Fitting a nanobody to an Actinomadura immunity protein

How does a binder grip a surface where an exposed tryptophan lies among acidic side chains, with arginines and a hydrophobic helix end nearby? Covering the greasy parts displaces water, but any charge buried along the way needs a partner. That was the problem posed by an Immunity protein 35 domain-containing protein from Actinomadura. Every structure and binding outcome here was computed, and none was measured.

The target sequence: MDAMKHETTAPVSDEEFQRGRLAALGRAVEELTPLRAVVQQPADQGLILYVTRAYNSDIRETVSCRRHRDGWWFFYEWGDPICLADDTMRAARHVASIMGIRI

The starting nanobody, numbered sequentially rather than by an antibody scheme: EVQLVESGGGLVQPGGSLRLSCAASGRTSDIYKTGWFRQAPGQEREFVALIRVAYGTTDYSDSAKGRFTISRDNAKNTVYLQMNSLKPEDTGVYFCAAKGIGNNGKKYWGQGTQVTVSS

Backbone model:
């Protein structure tokens, strides 16, 4: 029996894919804006990209990456969908917009 | 502290419309987004729509897009959810939620208003 199917760890492909997508989004956000963007994994939670203003970390949004409809998507904290996770620049522009930054 | 009061729920036939209101009171200047969630019996509370203070940007769940519109009246500190083309699967308790500015930004909830869509 190949024990690698499920027990090799859920993070092997899905978690590494999610981390790569969120990191790429974080880099795009920081390239386009003065926002800060850091991937973290809070205890007992999945991977999350935290986006904050450089001077005021009190104003923040979070982004997750999960399967939805036709592929992997980015979502904000409350479950509002952003776009396919392949389109990091589109997502980064949307993040800028909701954080009140014009590019 | 912020208080949220929902109103406008009720019984409506499929295809009908309702407008929900969420009136905010208290220290409302710290609120940076307001939205709606709904919960059907035996289900988890699910996101419906939100509006952000900055530029008034809005987001919707897939089930709400094209049928529901969220808007805000800044003068009244009130957020509305216009629900059109209602379906029985829209039945549930609709909760207003707001998130404040600040470290760990506190999330506030209303008590909910019942929406029932039945043929």
């Amino acid at each position: 029996m190949d024990a690698m199917k499920h027990e090799t760890t859920a993070p092997v492909s899905d978690e590494e894919f999610q981390r790569g997508r969120l990191a790429a989004l974080g880099r795009a956000v920081e390239e386009l804006t003065p926002l800060r963007a850091v991937v973290q994994q809070p205890a007992d939670q999945g991977l999350i990209l935290y986006v904050t203003r450089a001077y005021n970390s009190d104003i923040r949004e979070t982004v997750s990456c999960r399967r939805h409809r036709d592929g992997w998507w980015f979502f904000y904290e409350w479950g509002d969908p952003i776009c396919l996770a392949d389109d990091t620049m589109r997502a980064a522009r949307h993040v800028a917009s909701i954080m009140g930054i014009r590019i | 502290e912020v208080q949220l009061v929902e109103s406008g729920g009720g019984l409506v036939q499929p295809g009908g419309s309702l407008r929900l209101s969420c009136a905010a009171s208290g220290r409302t200047s710290d609120i940076y987004k307001t939205g709606w969630f709904r919960q059907a019996p035996g289900q988890e509370r699910e996101f419906v729509a939100l509006i952000r203070v900055a530029y008034g940007t809005t987001d919707y769940s897939d089930s709400a897009k094209g049928r529901f519109t969220i808007s805000r009246d800044n003068a009244k500190n009130t957020v509305y959810l216009q629900m059109n083309s209602l379906k029985p699967e829209d039945t549930g308790v609709y909760f207003c939620a707001a998130k404040g500015i600040g470290n760990n930004g506190k999330k506030y909830w209303g008590q909910g208003t019942q929406v029932t869509v039945s043929s």

At the start, the binder's Lys33, Phe37, Phe47, Leu50, Ala97, Lys99 and Lys107 surrounded the target's Trp78. Its Lys33, Arg52 and Lys99 formed salt bridges to the target's cluster of Glu61, Glu77 and Asp80. Each mutant was compared with the parent, the best design up to that point.

The first edit, D59N in CDR2, left predicted affinity about level. The binder's Asp59 had sat near the like-charged Asp80 of the target, whereas asparagine hydrogen-bonded to it and to the target's Pro81 backbone. That tidier chemistry brought no clear gain, and the parent stayed.

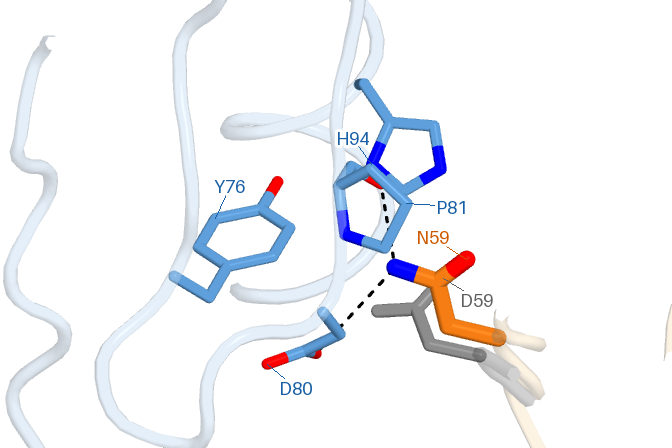
D59N near target Asp80 and Pro81, with the old side chain gray, the new one orange and target residues blue. Dashes in these pictures mark polar contacts in a single prediction; the text counts only contacts that most of the models share.

K33W/N103K/K107Y was expected to hurt badly, and no reliable complex emerged. Both replaced lysines had lain against the target's Trp78, and Lys33 had also bridged its Glu61 and Glu77; the binder's Asn103 had only grazed target Asp58. Losing those bridges was a plausible cause, though the three edits could not be separated.

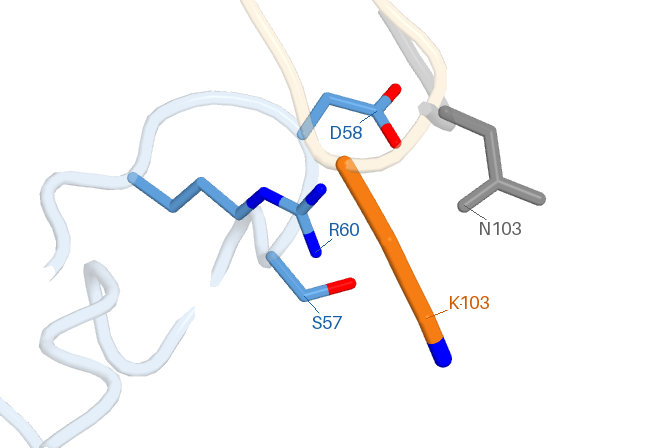
N103K, laid onto the earlier pose, near target Ser57, Asp58 and Arg60.

With K99S/G105Y in CDR3, predicted affinity rose. Serine gave up a salt bridge to the target's Glu77 but still touched its Trp78. Tyrosine lay against target Arg60, where glycine had made no steady contact, and the binder's Gly102 gained a backbone hydrogen bond with target Asp58. Aromatic rings pair well with arginine, though either edit could have mattered. This mutant became the parent.

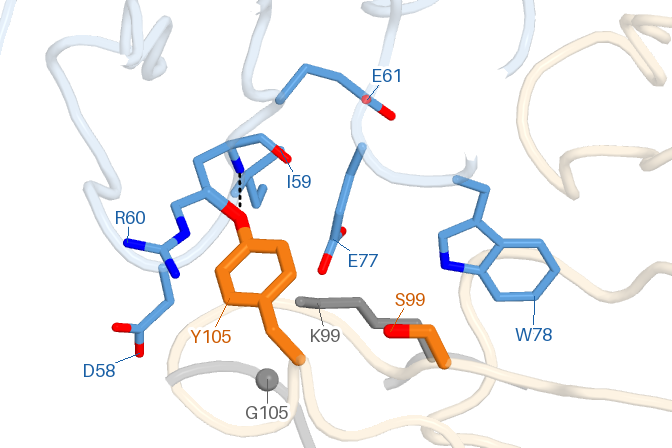
K99S/G105Y with target Arg60, Glu77 and Trp78.

Y55F/D59G/K107R was expected to help, and all three edits were carried forward. Phenylalanine kept tyrosine's contact with the target's Gly100 and added its Met99. Glycine removed the negative charge beside target Asp80, while arginine stayed on target Trp78 and reached Glu77. Each change made chemical sense, but none could claim the gain alone.

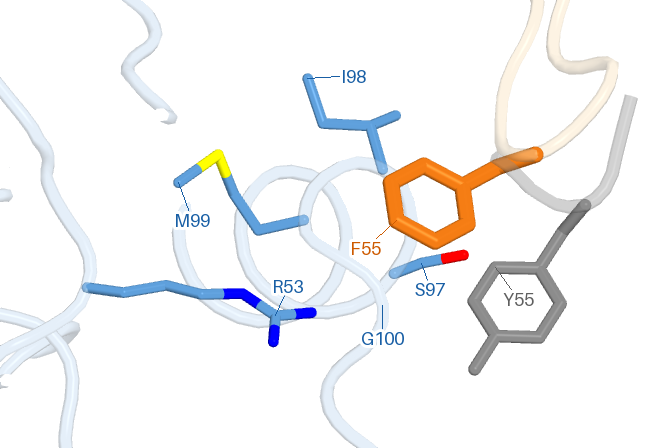
Y55F beside target Ile98, Met99 and Gly100.

Predicted affinity rose with Y32G in CDR1, making it the new parent. The tyrosine had touched and hydrogen-bonded to the target's Glu61, and glycine made no steady contact. Elsewhere, however, the binder's Ala54 and Phe55 settled onto target Ile59, and its Gly100 backbone bonded to target Arg60, although its Leu50 left target Asp80. Removing the ring may have let the neighboring loops seat better.

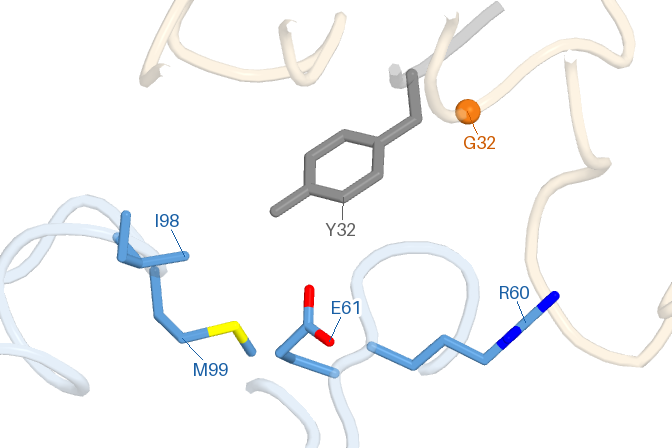
Y32G near target Arg60 and Glu61.

G102N lowered predicted affinity. The glycine backbone had hydrogen-bonded to the target's Asp58 and Arg60, whereas asparagine merely brushed that loop. Backbone bonds from the binder's Gly100 and Asn104 to target Arg60 vanished too, as did its Phe55 contact with target Ile59. This turn probably needed glycine's flexibility or small size.

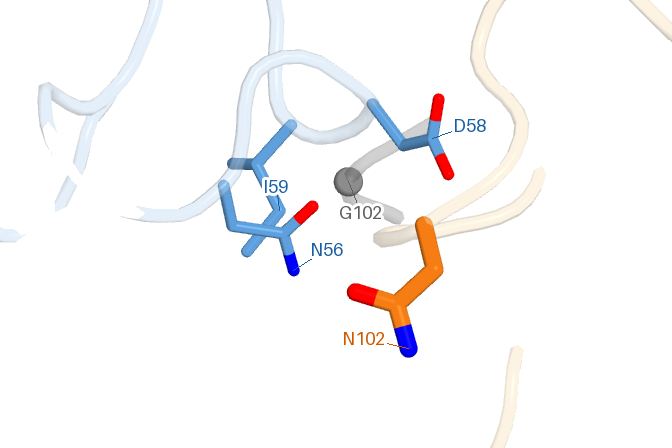
G102N near target Asn56, Asp58 and Ile59, with the old binder laid onto the new pose.

T57S made little difference to predicted affinity and was not kept. Serine still touched the target's Ile98 but lost threonine's hydrogen bond to its backbone, suggesting that this bond contributed little.

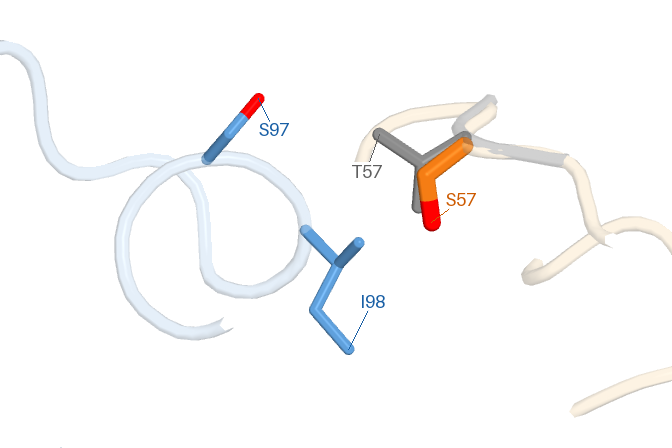
T57S beside target Ser97 and Ile98.

For A97H/G102S, predicted affinity fell steeply, with no dependable pose. The binder's Ala97 had sat against target Trp78, where histidine may have been too bulky. Serine meanwhile replaced the glycine that had bonded to target Asp58 and Arg60, so either edit might have been responsible.

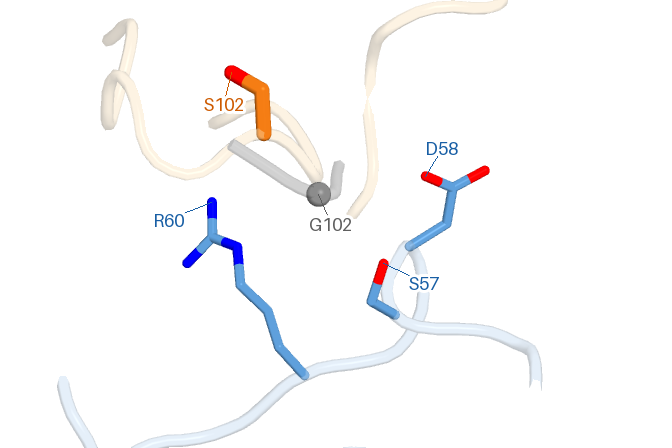
G102S, laid onto the earlier pose, near target Asp58 and Arg60.

S99K/Y105F was expected to hurt. Lysine regained its salt bridge to the target's Glu77, and phenylalanine stayed on its Arg60. But the binder's Lys33 lost target Glu61, its Ala54 left target Ile59, and its Gly100 lost the bond to target Arg60. The restored bridge apparently did not cover those costs.

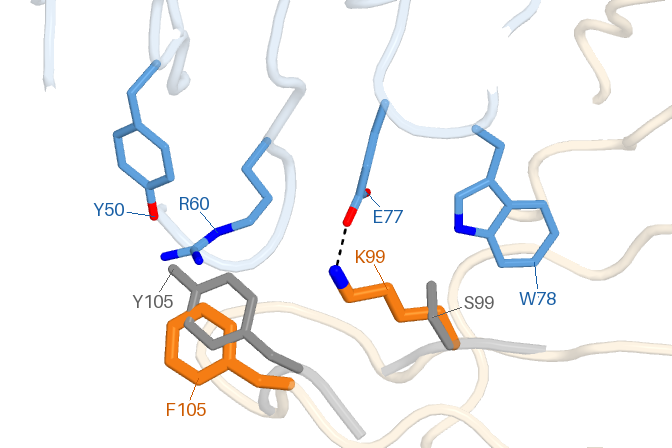
S99K/Y105F with target Arg60, Glu77 and Trp78.

R52L sent predicted affinity sharply down. Leucine preserved arginine's contact with the target's Ile98 but could not bridge its Glu61 and Asp80. The binder's Asp62 also lost a hydrogen bond to target His68, and new CDR3 contacts with target Tyr50 did not compensate. The charged tip was most likely what mattered.

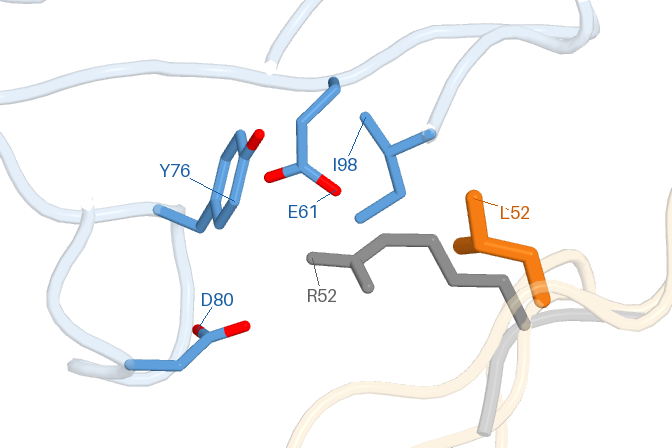
R52L among target Glu61, Asp80 and Ile98.

G35S/A98G was expected to hurt severely, and yielded no trustworthy complex. Both original residues had only skimmed the target's Trp78, so their contacts did not explain the result. A disturbance of the nanobody's own packing was one possibility.

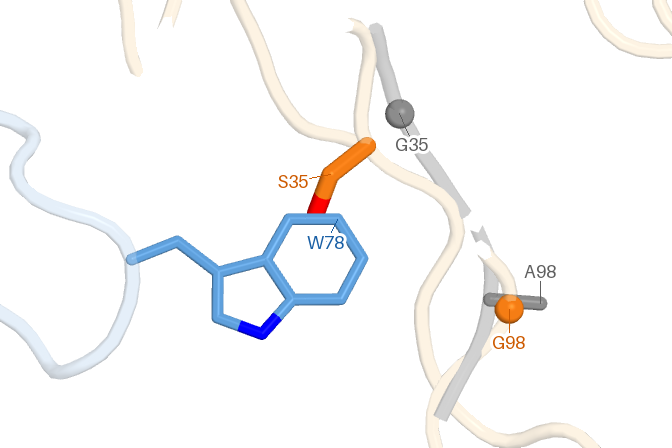
G35S/A98G, laid onto the earlier pose, near target Trp78.

Predicted affinity also fell far with G35Y/F55A/N104D, again without a credible pose. Tyrosine added bulk beside the target's Trp78, and alanine removed the ring that had covered its Ile59, Met99 and Gly100. Aspartate added charge where the asparagine backbone had bonded to target Arg60. The blame could not be apportioned.

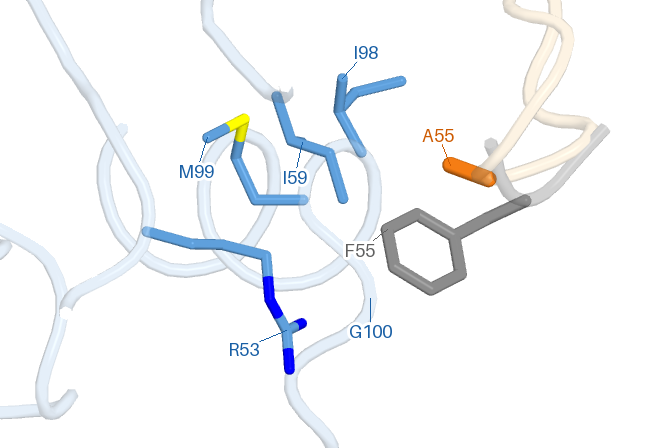
F55A, laid onto the earlier pose, near target Ile59, Met99 and Gly100.

S99F produced a large fall in predicted affinity. Serine had hardly touched the target's Trp78, while phenylalanine pressed on both it and Glu77. The pose shifted, and the binder's Arg52 lost target Asp80 and Ile98 as it made new contacts around target Arg60 and Glu61. The ring seemed to gain its contacts by displacing the binder.

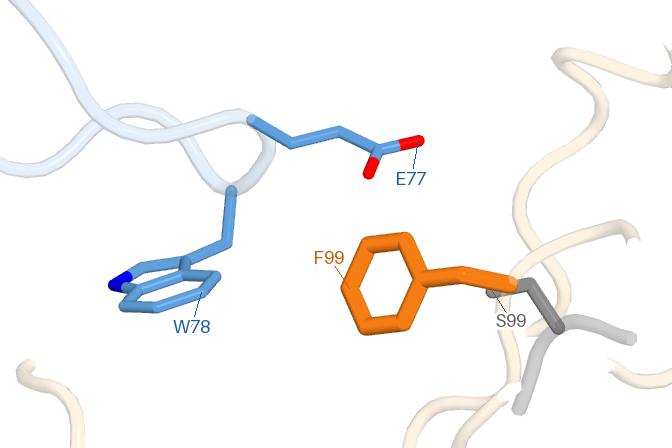
S99F beside target Glu77 and Trp78.

Under F55Y/G100D, predicted affinity fell. Tyrosine gained a hydrogen bond to the target's Arg53 but left its Ile59. Aspartate lost glycine's backbone bond to target Arg60, and the binder's Asn104 lost its bond there too. An acid near an arginine evidently guaranteed no salt bridge, although either edit could have caused the fall.

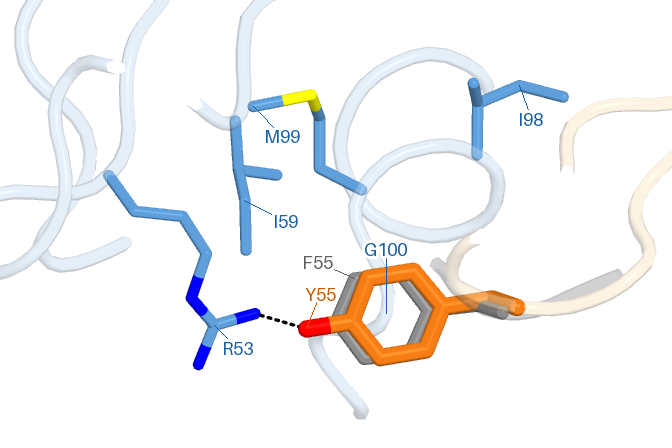
F55Y near target Arg53, Ile59 and Met99.

R52V/R107V was expected to hurt greatly. Like leucine before it, Val52 kept the target's Ile98 while losing both salt bridges. Val107 scarcely reached target Trp78, on which arginine had rested. The resemblance to R52L suggested that losing the binder's Arg52 could account for much of the fall.

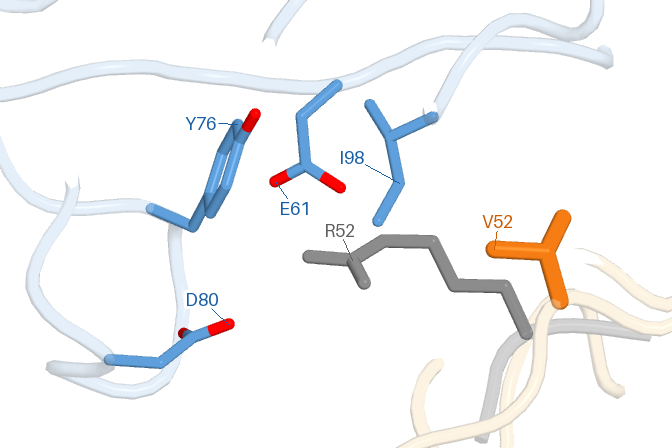
R52V among target Glu61, Asp80 and Ile98.

F55N/G59A cut predicted affinity heavily. Asparagine traded the ring's contacts with target Ile59, Met99 and Gly100 for a hydrogen bond to the target's Ser97 backbone, while alanine pressed closer to target Asp80. The binder's Ala54, Gly100 and Ile101 also lost contacts. Losing hydrophobic cover was a likely cause, though the alanine may have contributed.

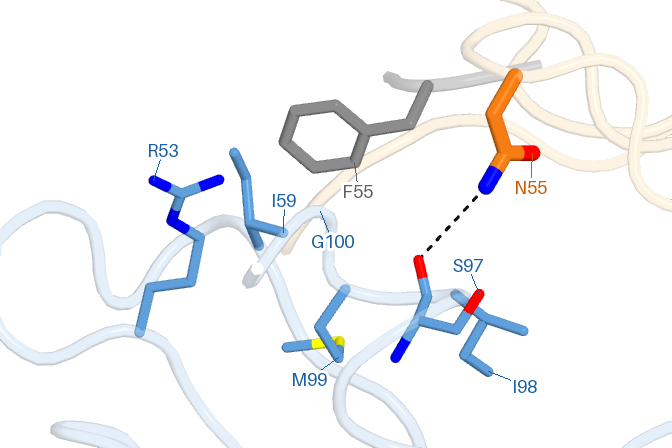
F55N near target Ile59, Ser97 and Met99.

The best design overall was therefore the fifth mutant, carrying Y32G/Y55F/D59G/K99S/G105Y/K107R. Its modelled interface was confident, and its predicted affinity stood far above that of the start.

Its sequence: EVQLVESGGGLVQPGGSLRLSCAASGRTSDIGKTGWFRQAPGQEREFVALIRVAFGTTGYSDSAKGRFTISRDNAKNTVYLQMNSLKPEDTGVYFCAASGIGNNYKRYWGQGTQVTVSS

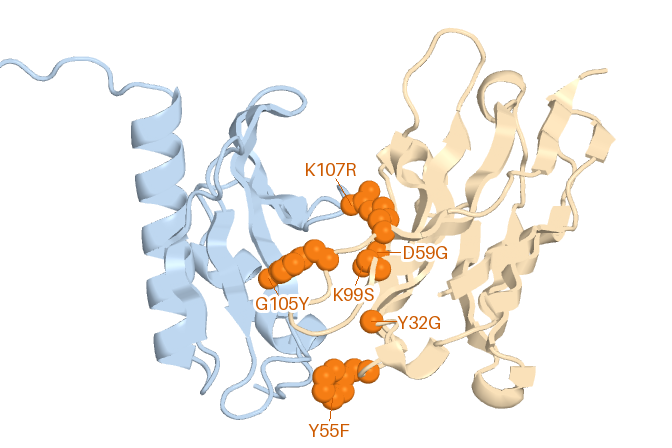
The final complex, with the target pale blue, the binder pale orange and side chains that differ from the start as orange spheres.

What, then, did this target want? The predictions favored enclosing its Trp78 with the binder's Phe37, Phe47, Leu50, Ala97 and the long side chains of Lys33 and Arg107. They favored positive partners for its Glu61, Glu77 and Asp80, supplied by Lys33 and, on the clearest evidence, Arg52. At the edge, the binder's Asp62 paired with target His68 and Arg69, though it was never varied.

The predictions also favored a binder phenylalanine at 55 over target Ile59 and Met99, and a tyrosine at 105 against target Arg60, although neither was tested alone. Glycine at binder positions 32 and 102 and a small residue at 99 appeared to let the CDR3 backbone meet target Asp58 and Arg60. The things to avoid were an aliphatic replacement for the binder's Arg52, bulk at 99, a side chain at 102 and, less certainly, changes at 35 or 100. An extra hydrogen bond or salt bridge was no assurance of higher predicted affinity, especially when neighboring contacts were lost.